# Side-chain replacements in a nanobody against a DUF3060 domain

Target, a DUF3060 domain-containing protein from Pseudorhodoplanes sp.: MARSASLLLAALALAACGDNPDRTYSGVPGATHDCDQERKVAINGSGGTFTFSGTCERVSLNGASNTLTIEATKALDVKGDVNTVRIGAVDAISVSGSQNNVTYRTGLPGEQPKSASARGDRNGILQAK

Starting nanobody (VHH): QVQLQESGGGLVQAGGSLRLSCAASGTTDHIHLMGWYRQAPGKERELVAGITRSGFTHYADSVKGRFTISRDNAKNTVYLQMNSLKPEDTAVYYCAVLRLYLNPDIEPTRYWGQGTQVTVSS

The two are predicted to dock like this:
Amino acid sequence: MARSASLLLAALALAACGDNPDRTYSGVPGATHDCDQERKVAINGSGGTFTFSGTCERVSLNGASNTLTIEATKALDVKGDVNTVRIGAVDAISVSGSQNNVTYRTGLPGEQPKSASARGDRNGILQAK
Amino acid sequence: QVQLQESGGGLVQAGGSLRLSCAASGTTDHIHLMGWYRQAPGKERELVAGITRSGFTHYADSVKGRFTISRDNAKNTVYLQMNSLKPEDTAVYYCAVLRLYLNPDIEPTRYWGQGTQVTVSS
């Protein structure tokens, strides 16, 4: 149990990089997921179709040829190829790989995300009207 | 259409407290995010705090620890409790809501209140 800092605890698994998901999807073809119940979600696989309602804290997509529709998330991470992601509201986007296409409508909570970055080849991140 | 009714602004001395309220009426389905912005004279409007339907909150760094946002979904009302007020908190405070749909083909819409003056004297 570990934690840093300035206040307390002894600790449970609370160190530098605590992004263990609340839910992991490893199969296909897909699901409708309620982020208000399980806020950190990982998708590890290919060819899936997923819909996320509510507000996610993090959606991590690792694979190829997935289609995601997300109402709102604080963070989206995409690693892989030929994924299509459509988001209503988002605060941070990170994409690595090839030919991934991410669109969003607005930021969360403001009008623009705080960050959006892509590495690799022919990735797109676009604000849709 | 969403209409927003703000209340709770006023004049207060530094160190004091105020509680802002904003009730949403009209077409209130799909109100996802409610929040508060502020605009001081000569400055751009800035986000102060926001809260999602499920209670997830965000605060500007300048107000963390002093302001608390909360929400009553049954009344479609958002509150901002402002404690330890400072003269630099003086601004017009605007209630804002975001209607957001899971269907990505429907454009989200932001609605704004008329604003309420908060003045903090030293």

The site comprised target strand residues, including Thr51, Ser53, Thr69 and Arg86, and neighbouring loops bearing Glu71 and the stretch from Arg105 to Glu111. Numbering is sequential along each chain. All structures and binding changes described here were predicted by computation, and none was observed experimentally. Each step was compared with the baseline, the best design up to that point.

## Step 1: L33R + G50P + T52I

With L33R + G50P + T52I, the nanobody was predicted to grip the target better, and this design became the baseline. In CDR1, Leu33 had simply rested on target Pro109. Arg33 hydrogen-bonded to target Thr106 and the backbone of Gly107, Pro109 and Gly110, and formed a salt bridge with Glu111. In CDR2, Pro50 packed on target Pro109 and Gly110, where glycine had made no steady contact, while Ile52 lay against Leu108 and Pro109 instead of Thr55.

The pose shifted, binder Tyr37 gained a hydrogen bond to target Glu111, and binder His32 lost those to Thr55 and Glu71. The replacements probably suited the loop jointly, with arginine serving its polar groups and the others covering its nonpolar surface.

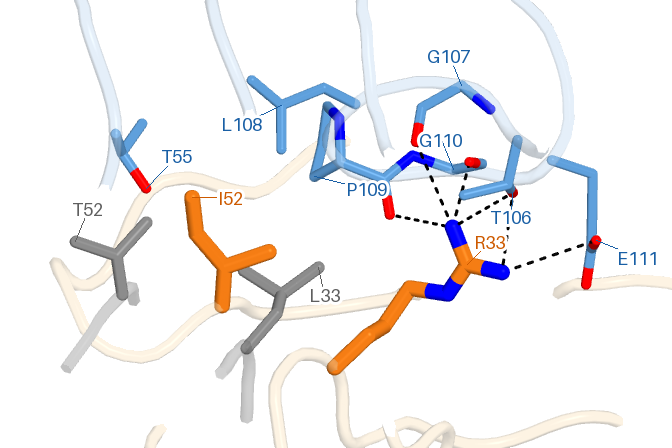
L33R and T52I are shown with target Thr55 and Thr106 to Glu111, with old side chains gray, new ones orange and target residues blue. The close-ups each come from a single predicted structure, whose polar contacts are dashed; the text follows the consensus of the predictions, so the two can differ.

## Step 2: F56Y + H58N

Next to the baseline, the F56Y + H58N variant was predicted to bind better, and both replacements were carried forward. Tyr56 in CDR2 preserved the phenylalanine's packing on target Lys74, Leu108 and Pro109 and added a hydrogen bond to Asp91. Asn58 lay against target Pro109, as histidine had. The tyrosine hydroxyl was the likeliest source of the gain, although it was not tested alone.

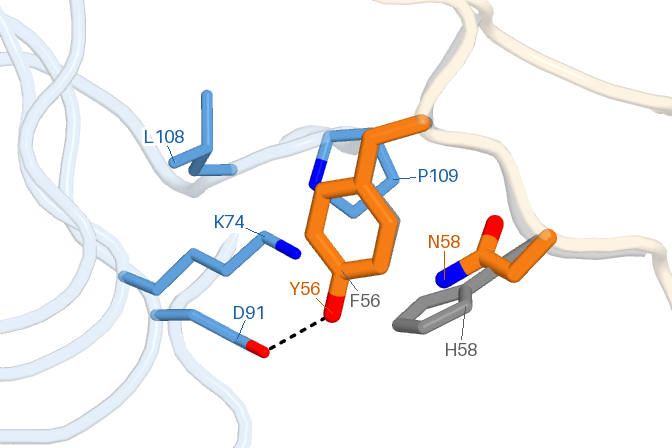
F56Y and H58N are shown with target Lys74, Asp91, Leu108 and Pro109.

## Step 3: D29S + P104F

With D29S + P104F, the modelled complex seemed far more loosely bound, and the baseline stood. Asp29 in CDR1 had made no steady contact, whereas Pro104 in CDR3 had packed on target Thr69 and Arg86, with a backbone hydrogen bond to Arg105. The variant could not be placed reliably, so no new contacts were available to explain the decline.

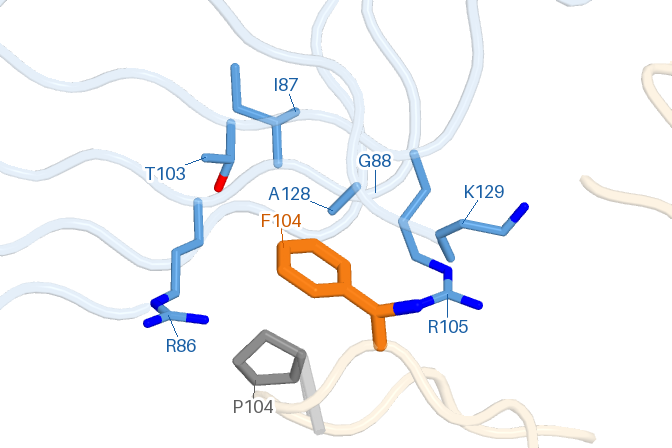
P104F is shown with target Arg86, Ile87, Gly88, Thr103, Arg105, Ala128 and Lys129.

## Step 4: D29S + P104F + E107P

With D29S + P104F + E107P, the predicted grip was about the same as that of the baseline, which was retained. Ser29 stayed clear of the target. Phe104 left target Thr69 but spread across Arg86, Ile87, Thr103, Arg105 and Ala128, keeping the backbone hydrogen bond. Pro107, like the glutamate before it, only grazed target Arg105 and Lys129. Yet E107P was the sole difference from step 3, so it may have acted by stiffening CDR3 in a shape that accommodated the phenyl ring.

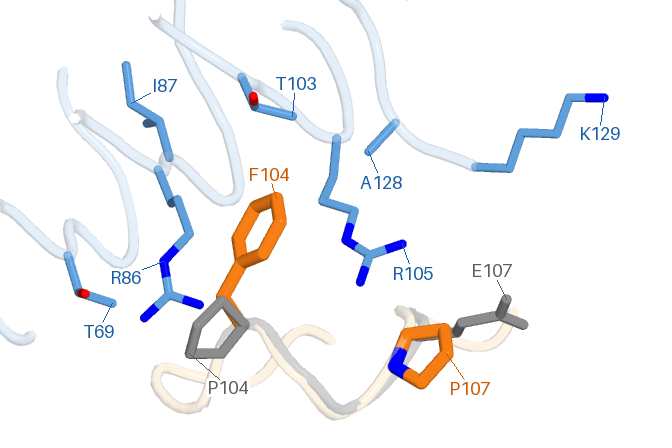
P104F and E107P are shown with target Thr69, Arg86, Ile87, Thr103, Arg105, Ala128 and Lys129.

## Step 5: R53Y + L98E + L102R + E107I

The R53Y + L98E + L102R + E107I variant was predicted to bind far worse than the baseline and was set aside. Binder Arg53 had formed a salt bridge with target Glu71, and Leu102 had packed on Thr51, Ser53 and Glu71. In a different pose, Tyr53 met target Pro109, while Arg102 paired with Asp91 and Glu111. Glu98, replacing a marginal leucine, hydrogen-bonded to target Thr55 but approached the like-charged Asp36, and Ile107 merely brushed Arg39. The new salt bridges apparently did not compensate for losing the original arrangement.

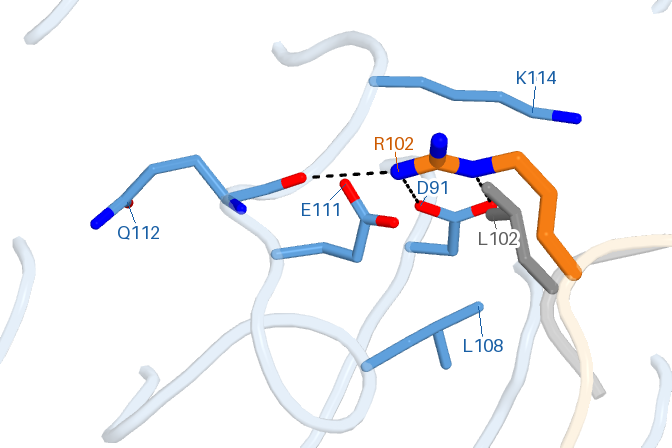
L102R is shown with target Asp91, Leu108, Glu111, Gln112 and Lys114, with the old binder superposed on the new pose.

## Step 6: R33S + I52T + R110E

With R33S + I52T + R110E, the complex was computed to be much looser, and the baseline was kept. No dependable pose emerged. Serine was probably too short to reproduce the hydrogen bonds of Arg33, and threonine offered target Leu108 and Pro109 less nonpolar surface than Ile52. Binder Arg110 had paired with target Glu111, which a glutamate would tend to repel.

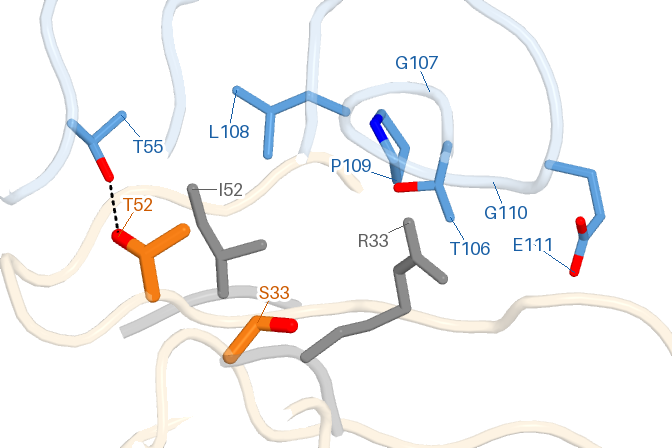
R33S and I52T are shown with target Thr55 and Thr106 to Glu111.

## Step 7: N103D + P104F + R110Q

With N103D + P104F + R110Q, the nanobody was expected to hold the target about as well as before, leaving the baseline in place. Asp103 grazed target Arg105, where asparagine had made no steady contact. Phe104 kept the proline's contacts and added packing on target Ile87 and Arg105. Gln110 gave up the salt bridge to target Glu111, and binder Asp105 lost its own to Arg86. Added packing may have offset the lost charge pairs.

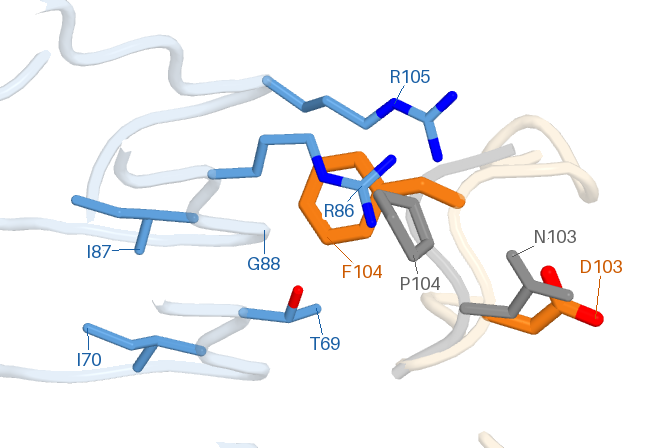
P104F and N103D are shown with target Thr69, Ile70, Arg86, Ile87, Gly88 and Arg105.

## Step 8: R53N + Y56D

Against the baseline, the R53N + Y56D variant showed far weaker predicted binding and was dropped. Asn53 lost the salt bridge to target Glu71. Asp56 gained one to target Lys74 but surrendered the tyrosine's packing and its hydrogen bond to Asp91. A small charged group seemed a poor substitute for a ring covering target Leu108 and Pro109, though both replacements may have contributed.

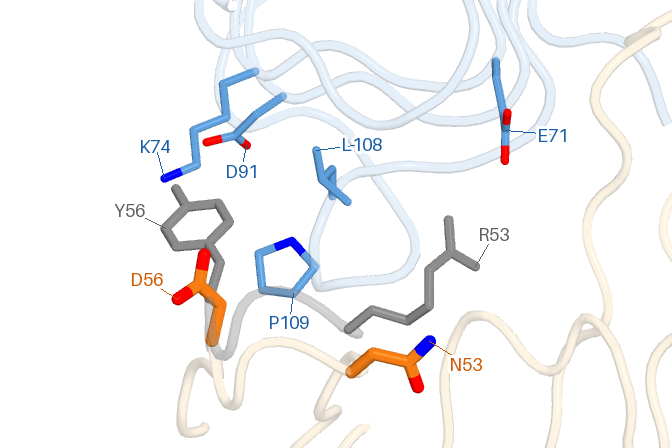
Y56D and R53N are shown with target Glu71, Lys74, Asp91, Leu108 and Pro109.

## Step 9: R33I + L100K + L102F

With R33I + L100K + L102F, the modelled complex appeared far less tightly bound, and the baseline remained. The nanobody adopted another pose, in which neither Ile33 nor Phe102 made steady contact. Lys100 only brushed target Pro29, whereas leucine had packed on Gly88. Isoleucine cannot supply the side-chain hydrogen bonds of Arg33, which may have helped release the target loop.

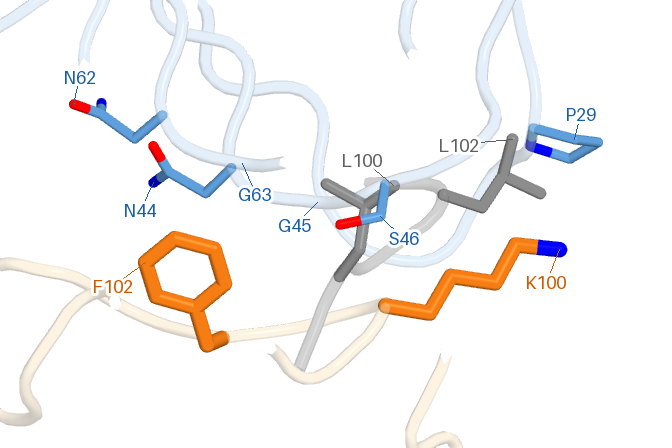
L102F and L100K are shown with target Pro29, Asn44, Gly45, Ser46, Asn62 and Gly63, with the old binder superposed on the new pose.

## Step 10: R33T + P50G + P104L

With R33T + P50G + P104L, the predicted grip was much poorer, and the variant was discarded. Thr33 touched target Pro109 without the arginine's polar bonds, and Gly50 lost nearly all of the proline's packing. Binder Ile52 and Tyr56 also left target Pro109, and Tyr37 lost its bond to Glu111. Leu104 added packing on target Ile87 and Gly88, but this and other gains apparently could not make up for the loosened loop.

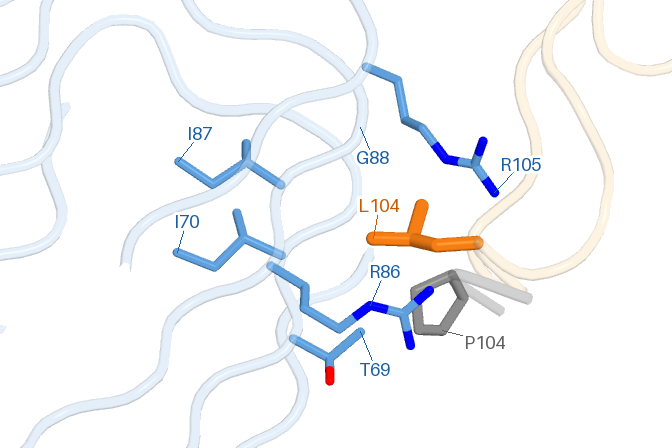
P104L is shown with target Thr69, Ile70, Arg86, Ile87, Gly88 and Arg105.

## Step 11: N58S + L100E

The N58S + L100E variant was computed to bind far worse than the baseline, which was unchanged. Ser58 scarcely reached target Pro109, and Glu100 lost the leucine's packing on Gly88. Binder Arg33 and Pro50 no longer packed on target Gly110, nor Leu102 on Glu71. A carboxylate at position 100 may have been unwelcome near the acidic target Glu71.

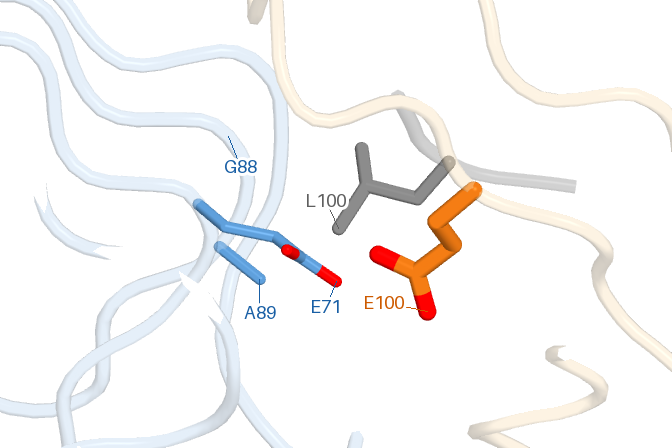
L100E is shown with target Glu71, Gly88 and Ala89.

## Step 12: R53N + L100E + L102W + R110K

With R53N + L100E + L102W + R110K, the predicted association was much looser, and none of the replacements was kept. Asn53 and Glu100 lost their predecessors' contacts with target Glu71 and Gly88, respectively. Trp102 packed on target Glu71 and Ala72 but left Thr51 and Ser53, perhaps being too bulky for the leucine's place. Lys110 preserved the salt bridge to target Glu111, suggesting that the damage lay elsewhere.

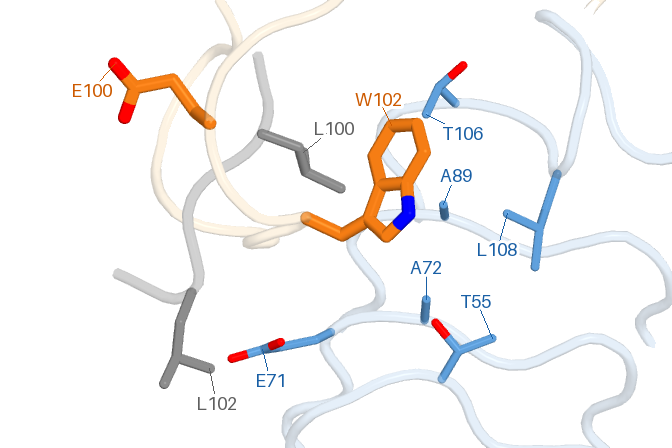
L102W and L100E are shown with target Thr55, Glu71, Ala72, Ala89, Thr106 and Leu108, with the old binder superposed on the new pose.

## Step 13: Y56N + N58D + E107D

With Y56N + N58D + E107D, the nanobody was predicted to hold the target far less well, and the baseline stood. The pose shifted, leaving Asn56 and Asp58 only glancing contacts with target Asp36 and Lys74, respectively, and Asp107 no steady contact. Losing the CDR2 packing on target Leu108 and Pro109, together with the bond to Asp91, was a plausible cause.

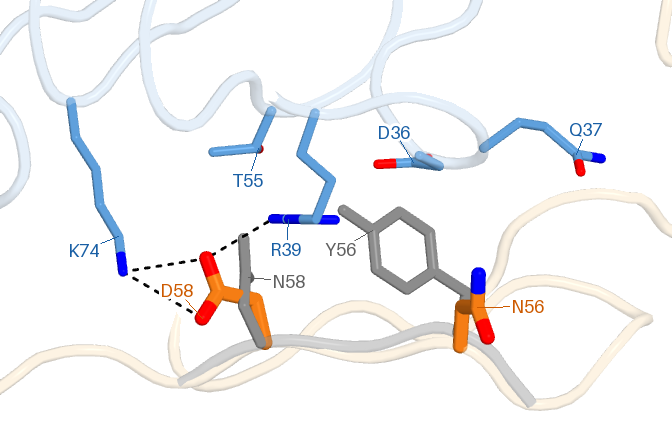
Y56N and N58D are shown with target Asp36, Gln37, Arg39, Thr55 and Lys74, with the old binder superposed on the new pose.

## Step 14: H30N + R33I + P50G + R110Q

Relative to the baseline, the H30N + R33I + P50G + R110Q variant had far weaker predicted binding and was not pursued. Its pose was uncertain. Binder His30 had made no steady contact, but Arg33, Pro50 and Arg110 had all engaged the target loop ending at Glu111. Because R110Q had been tolerated in step 7, the replacements at 33 and 50 were the stronger suspects.

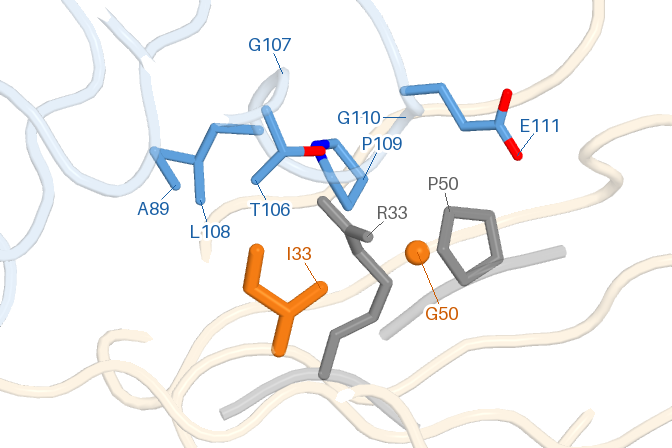
R33I and P50G are shown with target Ala89 and Thr106 to Glu111.

## Step 15: I52V + Y56L + L100V + L102S

With I52V + Y56L + L100V + L102S, the modelled complex seemed much less secure, and the baseline was retained. Val52 and Leu56 still packed on target Leu108 and Pro109, and Val100 on Gly88. However, Leu56 lost the contacts with target Lys74 and Asp91, and Ser102 exchanged the leucine's packing for a hydrogen bond to Glu71. Every side chain had become smaller, probably leaving the interface less well filled.

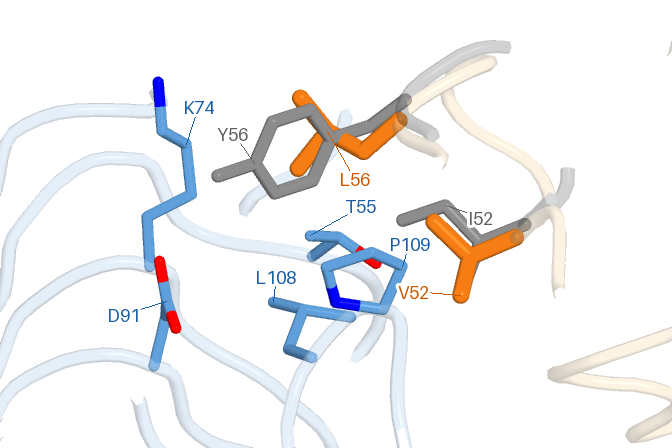
Y56L and I52V are shown with target Thr55, Lys74, Asp91, Leu108 and Pro109.

## Step 16: N103D + P104F + E107P + R110Q

With N103D + P104F + E107P + R110Q, the nanobody was predicted to grip the target better, and this design became the baseline. Phe104 covered target Arg86, Ile87, Thr103, Arg105 and Ala128, as in step 4. Asp103 made no steady contact, and Gln110 only grazed target Glu111, on which binder Tyr37 now packed. Binder Arg33 lost its bond to target Gly107.

E107P alone separated this variant from step 7. Since Pro107 hardly touched the target, its benefit was probably indirect, through shaping CDR3 and positioning Phe104.

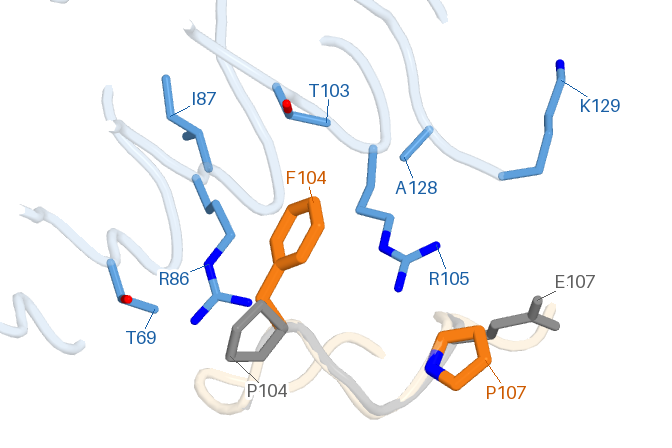
P104F and E107P are shown with target Thr69, Arg86, Ile87, Thr103, Arg105, Ala128 and Lys129.

## The resulting design

The best design combined steps 1, 2 and 16. Its interface was modelled with confidence, and it was predicted to bind far better than the starting nanobody.

Final sequence: QVQLQESGGGLVQAGGSLRLSCAASGTTDHIHRMGWYRQAPGKERELVAPIIRSGYTNYADSVKGRFTISRDNAKNTVYLQMNSLKPEDTAVYYCAVLRLYLDFDIPPTQYWGQGTQVTVSS

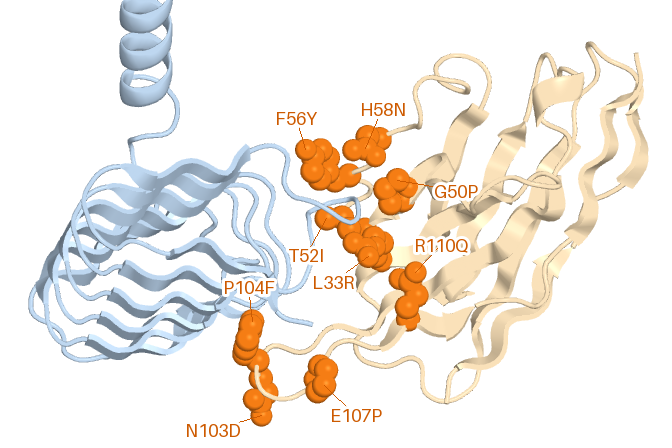
The final complex is shown with the target pale blue, the binder pale orange and side chains differing from the start as orange spheres.

## What the predictions favored

The predictions favored a close hold on the target loop from Thr106 to Glu111. This called for a long hydrogen-bond donor, arginine, at binder position 33, with Tyr37 bonding to target Glu111. Nonpolar Pro50 and Ile52, assisted by Asn58, covered the loop around target Pro109, while Tyr56 supplied both a packing ring and a hydroxyl for target Asp91.

In CDR3, they favored medium-sized hydrophobic residues, with Leu100 on target Gly88 and Leu102 on Thr51, Ser53 and Glu71. Binder Asp105 paired with target Arg86, and the aromatic Phe104 spanned the patch from target Arg86 to Ala128, doing best alongside Pro107. A positive charge at binder position 110 was dispensable.

Changes to avoid were shortening Arg33, removing the ring at 56, losing Arg53, and putting charged, smaller or bulkier residues in place of Leu100 and Leu102. Each was tested only alongside other replacements, so individual responsibility remained an inference.